# Designing an antibody Fv against a Synechococcales UPF0033 domain-containing protein

Target sequence: MAVDKGVDEKVDGPESQRQVDPEASVDLRGTPCPVNFIRSRLKLETIAPGAWLQVDLDGGEPERMVSEGLRSEGHWVESSPLQNPISAAEAPAAVRLLIRRDGA

Starting Fv sequence: VH: QVQLVQSGAEVKKPGASVKVSCKAFGYTFTELSIHWVRQAPGQGLEWVGWIYPKNGATNYAQKFQGRVTMTRDTSISTAYMELSRLRSDDTAVYYCARRYDGPEGLGIWGQGTMVTVSS VL: DIQMTQSPSSVSASVGDRVTIACRASESIQYDLNWYQQRPGKAPQLLIYAASNLASGVPSRFSGSGSGTDFTLTINSLQPEDFATYYCQQESGPSRTFGGGTKLEIK

The predicted pose of the binder on its target:
């Protein structure tokens, strides 16, 4: 079942827009690599396998390094921009990662 | 409206077991852990553990390892905490709780279940 | 387990006073600290999460600060309804250890 918790099951597809309730959250905007990655990994250890962690990060290298690092350790990672309606013409300065801790 | 409703008070003798229930309303029960916290009369809060209802994974405080079992029945959105080999110092109010609308802190609490262990 | 030490264990203050309550962790917990209020006979209520964020519906006279091992809850203009016990809680490790509590009594 897709994790959209309406009264009906959604058909899974390549669509990445999921509604999840994270078990944990950490705001790592302004935190440099590799400290941001280390803290994300430690926070994942506090939640059950299969549960989700939310991490807010600076865009660019922090997003790339943390996402790639966590994927390489077997976790599922989805990234989306933190929306700022004033800055529609520029890439987001910050992103939100939704990370599922895989139990393998 | 999100809420957690617990089973009623229990009186037990030393050596017995108790099983407290916690029924969830107003959200998808399988998505968030249920934590258990107890408070002996006149004392502070003590974390017992959590259960993740989607797959039944648990994490117990070291003090309770070997005496506590947390389970759930997803068909009725209910979590359970069972404590065995009860002692008089297990007398406490037992709360279930879940995370608030975000992922931080225990923002939704049950009303508590008084468990009294006496001869 | 990460140990949490609260001080003072109790405090008496008057309406309008500024009160501070301290919480110390036995090792760094970064910002992973929550504060709870418990009124007599009631379940605890979340006040502050992630060291400094007010939970929904909490009056702005409450604030949290600190990081690492040393944290503070501040009430800026104590009101009669603030008579309660306050607990800190860490969630940096797999355990969720609470402090011993601070009872706030109004003179």
């Amino acid at each position: 079942m897709a994790v959209d918790k309406g009264v009906d099951e959604k058909v899974d597809g390549p669509e990445s827009q999921r509604q999840v309730d994270p078990e944990a959250s950490v705001d790592l905007r302004g935190t440099p690599c590799p400290v941001n990655f280390i803290r994300s990994r430690l926070k994942l250890e506090t939640i059950a396998p299969g549960a989700w962690l939310q991490v807010d990060l600076d865009g660019g290298e922090p997003e790339r390094m943390v996402s790639e690092g966590l994927r390489s350790e077997g976790h599922w990672v989805e990234s989306s921009p933190l929306q700022n309606p004033i800055s529609a013409a520029e890439a987001p300065a910050a992103v939100r990662l939704l990370i599922r801790r895989d139990g393998a | 409206q999100v809420q957690l409703v617990q089973s009623g008070a229990e009186v037990k003798k030393p050596g017995a077991s108790v099983k407290v229930s916690c029924k969830a309303f107003g959200y998808t029960f399988t998505e968030l852990s249920i934590h258990w916290v107890r408070q002996a009369p006149g004392q502070g809060l003590e974390w017992v553990g959590w259960i993740y209802p989607k797959n039944g994974a648990t994490n117990y405080a070291q003090k309770f390892q070997g005496r506590v079992t947390m389970t759930r029945d997803t068909s009725i959105s209910t979590a359970y905490m069972e404590l065995s080999r009860l002692r008089s110092d297990d007398t406490a109010v037992y709360y279930c709780a879940r995370r608030y609308d975000g992922p931080e802190g225990l923002g939704i609490w049950g009303q508590g279940t008084m468990v009294t262990v006496s001869s | 387990d990460i140990q949490m030490t609260q001080s003072p264990s109790s405090v008496s203050a008057s309406v309008g006073d500024r009160v501070t309550i301290a919480c110390r962790a036995s090792e760094s917990i970064q910002y992973d600290l929550n504060w709870y209020q418990q009124r007599p006979g009631k379940a605890p209520q979340l006040l502050i999460y992630a060291a400094s964020n007010l939970a929904s519906g909490v009056p702005s006279r409450f604030s949290g600060s600190g990081s690492g091992t040393d944290f503070t809850l501040t009430i800026n203009s104590l009101q009669p309804e603030d008579f309660a016990t306050y607990y800190c809680q860490q969630e940096s490790g797999p355990s969720r250890t609470f402090g011993g509590g601070t009872k706030l009594e109004i003179k």

All structures and binding effects described here are computed predictions, not measurements.

## CDR-H3 and the neighbouring loops

Step 1 combines P103E and E104R in the heavy chain (HC) with E91R in the light chain (LC), each chain numbered sequentially. Predicted affinity shows a large decline from the template, meaning the best design so far. In CDR-H3, HC P103 grazes target E23 to S25 and HC E104 hydrogen-bonds to target S25, while the backbone of LC E91 in CDR-L3 bonds to target K43. The variant cannot be placed reliably, so repulsion between the new arginines and that lysine is only a possibility.

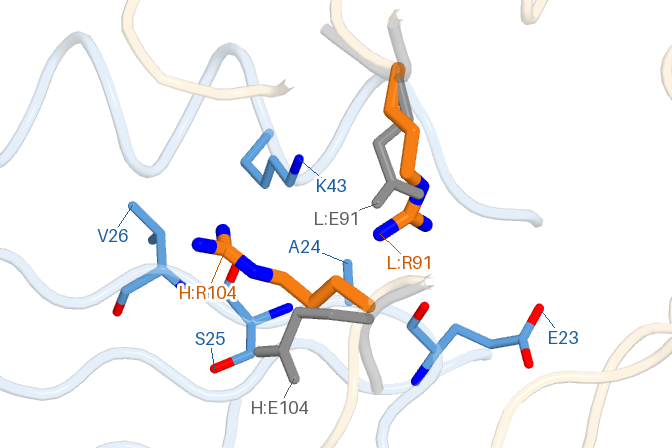
HC E104R and LC E91R laid onto the template's pose near target S25 and K43, with old side chains gray, new ones orange and target residues blue. Only one of the repeated predictions is pictured each time, with dashes for its possible hydrogen bonds; some don't hold up in repeat predictions, and the text doesn't count them.

With HC Y52W in step 2, predicted binding comes out far weaker than for the template. This CDR-H2 tyrosine lies against target A48, G50 and A51 and hydrogen-bonds to the G50 backbone. Tryptophan yields no dependable complex, perhaps because its larger ring does not fit this turn of small residues.

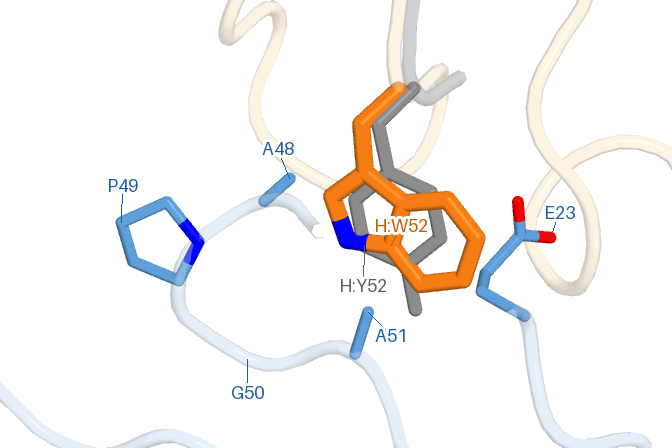
HC Y52W beside target A48, P49, G50 and A51.

In step 3, the predicted effect of HC E31L, P103Q and E104R on binding is a large reduction. Leucine removes a CDR-H1 negative charge that sits close to target D21, but the variant also gives up the glutamate that bonds to target S25. No trustworthy pose emerges. HC E104R is shared with step 1, although neither step isolates it.

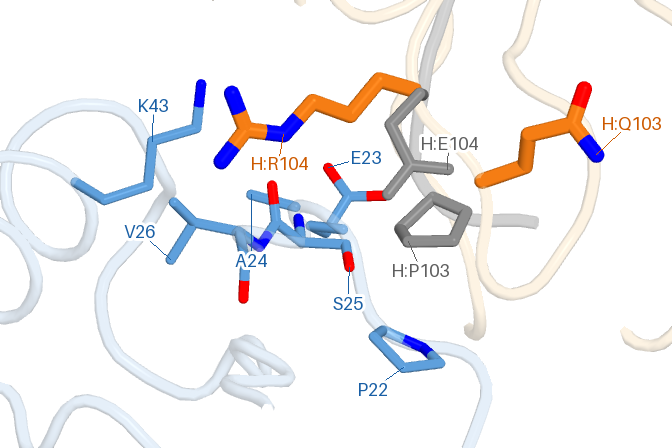
HC E104R and P103Q on the template's pose, with target E23, A24, S25 and K43.

With HC Y52F, HC N55S and LC S92T in step 4, the modelled complex seems much more loosely bound. In the template, HC Y52 and N55 hydrogen-bond to the backbones of target G50 and P49, and LC S92 just brushes target T46. Removing the tyrosine hydroxyl and shortening the asparagine could cost both bonds, but the variant's placement is too uncertain to confirm this.

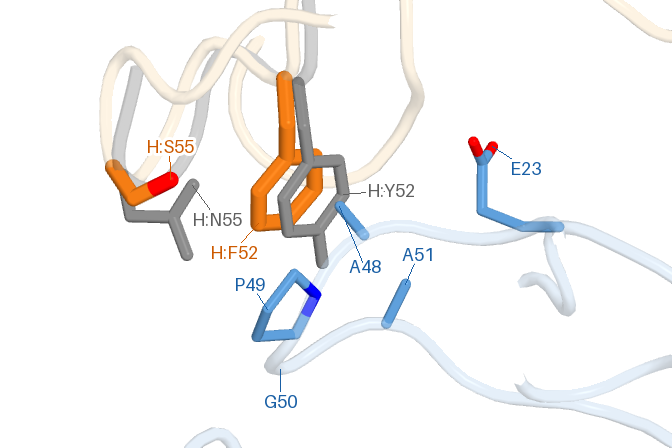
HC Y52F and N55S on the template's pose, beside target A48 to A51.

With HC E31K, S33N and E104P in step 5, the Fv is predicted to bind far less avidly. Lysine should complement target D21, but HC S33 and E104 both lose the side chains that hydrogen-bond to target E23 and S25, respectively. Without a credible pose, the three effects cannot be separated.

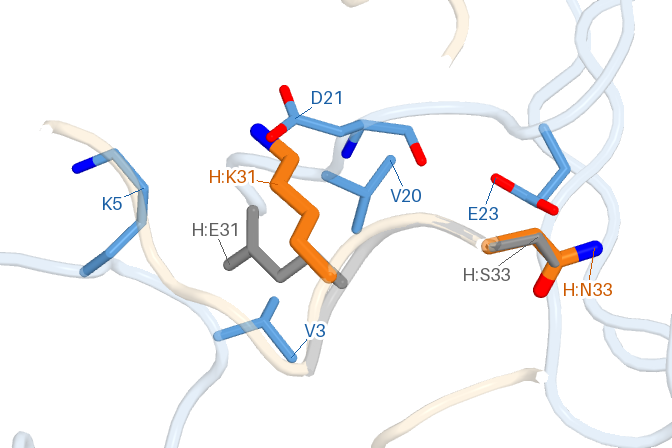
HC E31K and S33N on the template's pose, near target K5, D21 and E23.

## Around the target's acidic loop

Step 6 pairs HC L32R with LC G93S, which pushes predicted binding upward. The CDR-H1 leucine rests against target D21 and E23, a nonpolar side chain facing two acids. Arginine keeps the contact with target D21 and adds a salt bridge to it, while HC Y52 now also reaches target E23. LC position 93 only skims target T46 before and after, so the arginine is the likelier cause, though it is not tested alone. Both substitutions enter the template.

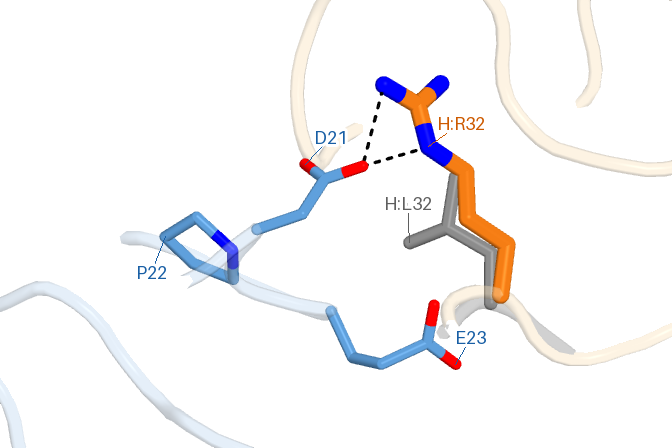
HC L32R with target D21, P22 and E23.

For step 7, HC E104M, the affinity prediction is a decline from the template. Methionine loses the hydrogen bond to target S25 and makes only glancing contact with target K43. Elsewhere, HC R32 gains a salt bridge to target E23 and LC E91 a backbone bond to target K43, but these apparently do not make up for the missing carboxylate.

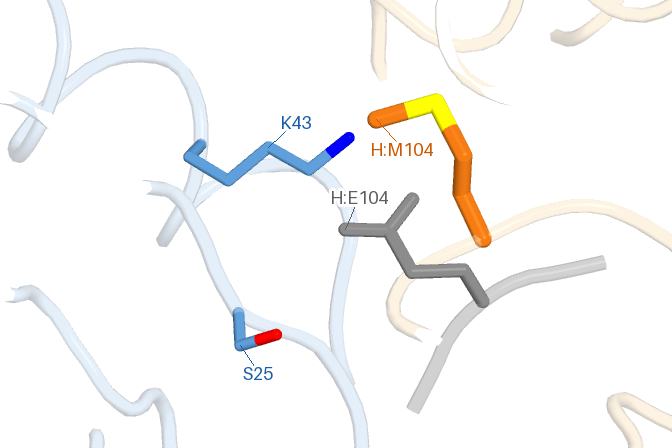
HC E104M with target S25 and K43.

With HC Y52V in step 8, computed binding comes out much weaker than for the template. The tyrosine now spans target E23, A48, G50 and A51. A short, branched valine probably cannot cover that surface, and the variant finds no convincing position on the target.

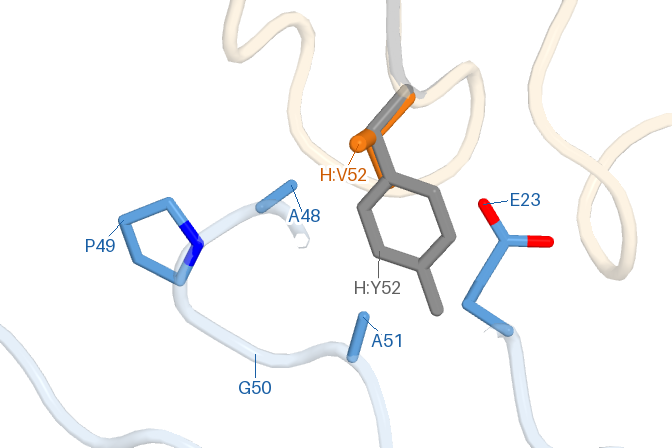
HC Y52V on the template's pose, with target E23 and A48 to A51.

In step 9, the predicted effect of HC R99S and LC R96H, judged against the template, is a large reduction. HC R99 in CDR-H3 forms a salt bridge with target E23 and bonds to the backbones of target D21 and P22. LC R96 in CDR-L3 bonds to the backbone of target T46. The shorter replacements probably cannot reach these partners, though there is no reliable structure to show which loss matters more.

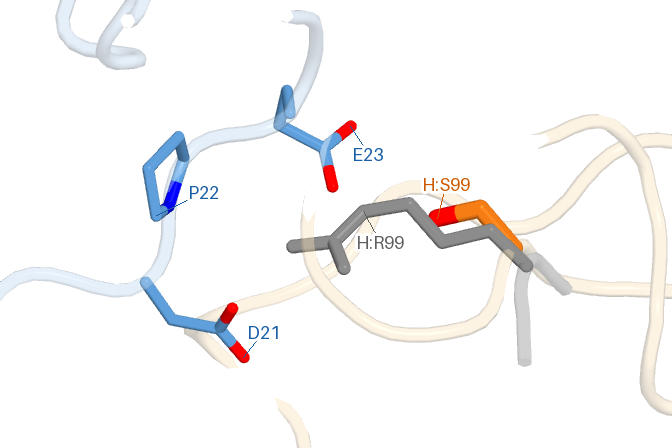
HC R99S on the template's pose, with target D21, P22 and E23.

## CDR-H3, the light chain and the flanks of the site

With HC D101S, HC P103E and LC Q30D in step 10, the modelled complex seems more tightly bound. HC D101 has no stable partner, whereas serine hydrogen-bonds to target D4 and D21, acids that an aspartate would tend to repel. In CDR-L1, LC D30 keeps the glutamine's contact with target R39 and adds a salt bridge.

HC E103 gives up the proline's packing against target A24 and S25, but the pose shifts and HC E104 takes over that surface. HC R32 also gains a salt bridge to target E23. Better charge matching is a plausible explanation, although no single substitution can be credited. All three are carried forward.

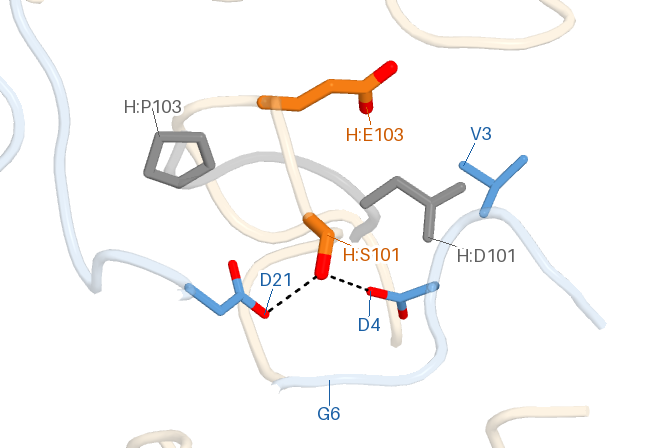
HC D101S and P103E near target D4 and D21, with the previous binder laid onto the new pose.

With HC E104I in step 11, the Fv is expected to bind the target less avidly. Glutamate lies against target A24 and S25 and hydrogen-bonds to both the backbone and side chain of S25, while isoleucine retains only the A24 contact. The pose moves, and among other changes LC D30 stops packing against target R39. As with methionine, nonpolar bulk seems a poor replacement for a hydrogen-bond acceptor.

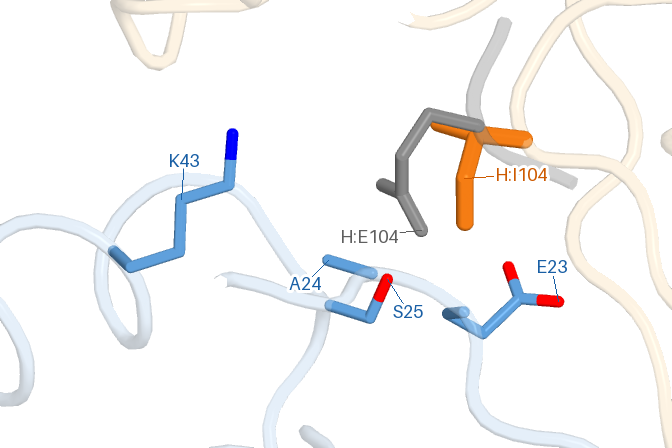
HC E104I with target A24, S25 and K43.

In step 12, HC R32Y basically leaves predicted binding where it is. Arginine's salt bridges to target D21 and E23 give way to a tyrosine hydrogen bond to D21. In the shifted pose, HC R99 gains a salt bridge to target E23 and contacts with D21, while HC S33 and E104 lose some hydrogen bonding. The second arginine may be compensating for the first. The template keeps HC R32.

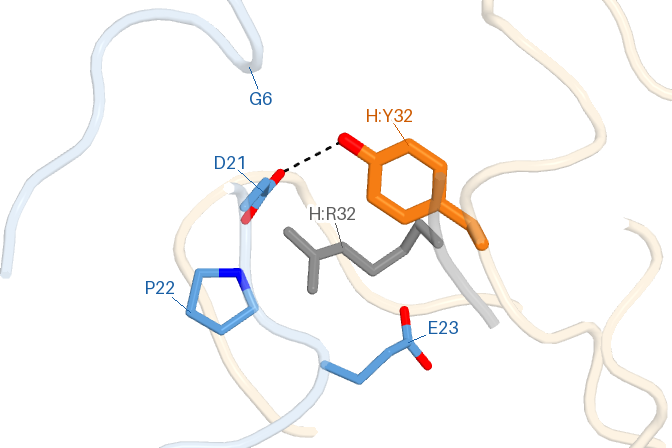
HC R32Y with target D21, P22 and E23.

For step 13, HC Y100Q, the affinity prediction is an improvement over the template. This CDR-H3 tyrosine leans on target V3 and D4, near the N-terminus, whereas glutamine makes no persistent contact with the target. The contacts do not explain the gain. HC Q100 joins the template.

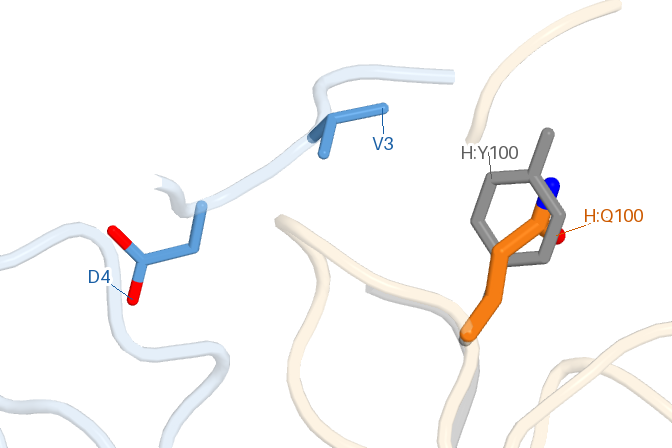
HC Y100Q with target V3 and D4.

With HC G102Y, LC E91D and LC S93M in step 14, predicted binding comes out far weaker than for the template. Tyrosine presses against target D21, which glycine hardly reaches. LC D91 keeps the backbone bond to target K43 and adds a salt bridge, and LC position 93 still only brushes target T46. These contacts look favourable and do not account for the drop. CDR-H3 may need glycine's flexibility, but that substitution is not isolated.

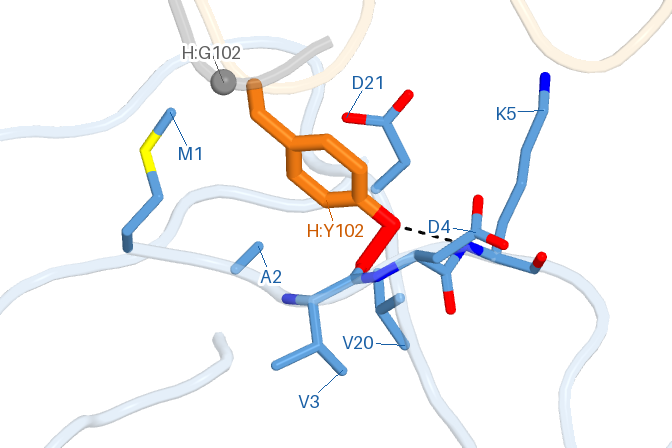
HC G102Y with target M1 to K5, V20 and D21.

In step 15, the computed effect of HC E104R alone is a large reduction in binding. The hydrogen bonds to target S25 disappear, and arginine puts a positive charge close to target K43. The pose shifts, and LC D30 loses its packing against target R39. Repulsion on top of the lost bonds may explain why arginine costs more than methionine or isoleucine, and may also contribute in steps 1 and 3.

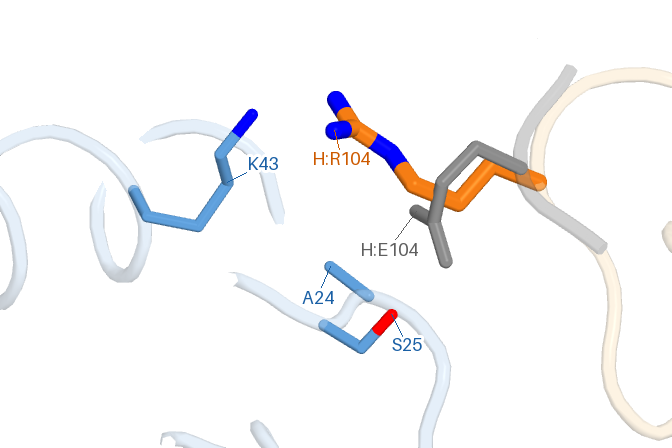
HC E104R with target A24, S25 and K43.

## CDR-H1 and CDR-H2

With HC R32I and Y52Q in step 16, the predicted complex seems far more loosely bound. Isoleucine scarcely reaches target E23 and cannot reproduce arginine's salt bridges or its bonds to the target backbone. Glutamine keeps only target A48 from the tyrosine's broad footprint. New contacts from HC A57 to target P49 and HC R99 to target D21 appear insufficient, and either substitution could be responsible.

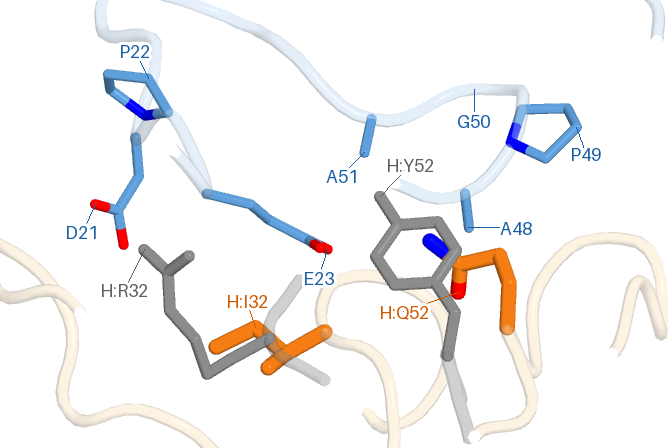
HC Y52Q and R32I with target D21 to E23 and A48 to A51.

With HC Y52N in step 17, the Fv is predicted to bind much less avidly. Asparagine can hydrogen-bond but lacks the ring that covers target E23, A48, G50 and A51, and no well-defined complex results. Together with the valine and tryptophan variants, this suggests that the site selects for tyrosine's particular size and shape.

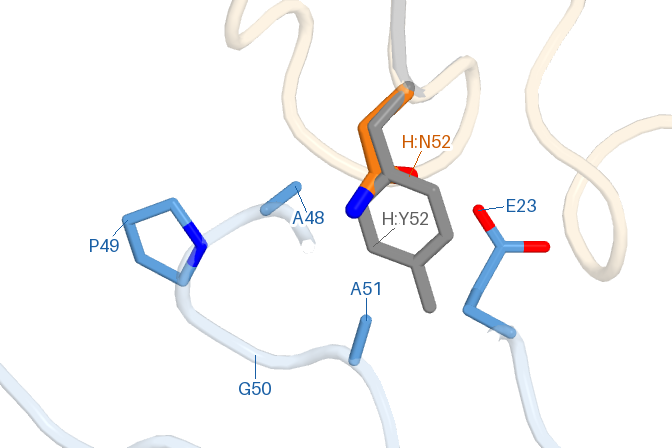
HC Y52N on the template's pose, with target E23 and A48 to A51.

In step 18, HC S33P pushes predicted binding sharply downward. Serine holds target E23 through both its backbone and its hydroxyl. Proline has neither a backbone NH nor a hydroxyl, and merely rests against that glutamate. HC R32 and Y52 also lose their packing with target E23, although HC R99 gains a salt bridge to it. The serine may therefore help position the glutamate for its other partners.

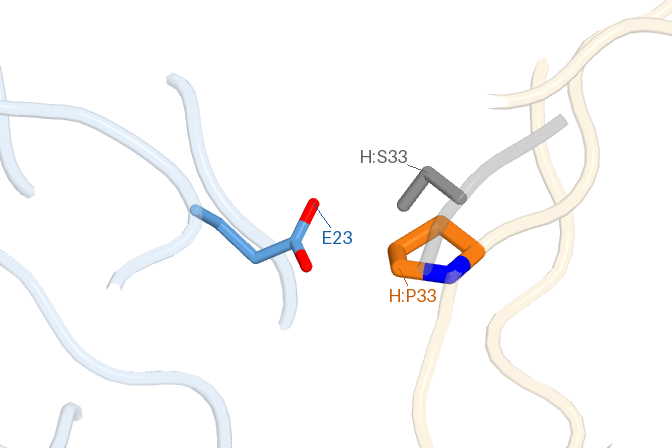
HC S33P with target E23.

## The whole interface

The best design is the template from step 13, which carries HC L32R, Y100Q, D101S and P103E with LC Q30D and G93S. It is predicted to bind far better than the starting Fv, and its interface is modelled with confidence.

Final Fv sequence: VH: QVQLVQSGAEVKKPGASVKVSCKAFGYTFTERSIHWVRQAPGQGLEWVGWIYPKNGATNYAQKFQGRVTMTRDTSISTAYMELSRLRSDDTAVYYCARRQSGEEGLGIWGQGTMVTVSS VL: DIQMTQSPSSVSASVGDRVTIACRASESIDYDLNWYQQRPGKAPQLLIYAASNLASGVPSRFSGSGSGTDFTLTINSLQPEDFATYYCQQESSPSRTFGGGTKLEIK

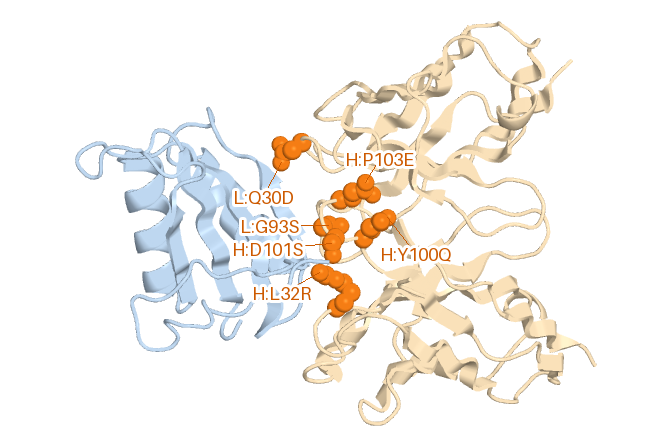
The whole final complex, with the target pale blue, the binder pale orange and side chains that differ from the start as orange spheres.

The predictions favor a binder that surrounds the target's acidic D21–E23 loop with positive charge and hydrogen-bond donors. HC R32 and R99 supply salt bridges and bonds to the target backbone, while the small hydroxyl side chains of HC S33 and S101 engage target E23 and D21. Tyrosine serves about as well as arginine at HC 32. Nearby, glutamine is preferred to tyrosine at HC 100, for reasons the contacts leave open.

Beside that loop, the models favor tyrosine at HC 52 over the target's A48–A51 turn, accompanied by HC W50 against target I47 and A48 and by HC N55 at the target P49 backbone. They also favor glutamate at HC 104 to accept hydrogen bonds from target S25. The light chain faces the target's basic helix and its adjoining residues: LC D30 and D32 pair with target R39 and K43, LC E91 bonds to K43 through its backbone, and LC R96 bonds to the backbone of target T46.

The predictions argue against nonpolar or positive side chains at HC 104, smaller or bulkier ones at HC 52, and proline at HC 33. Shortening HC R99 and LC R96, or enlarging HC G102, also looks risky, although that evidence comes only from combined substitutions.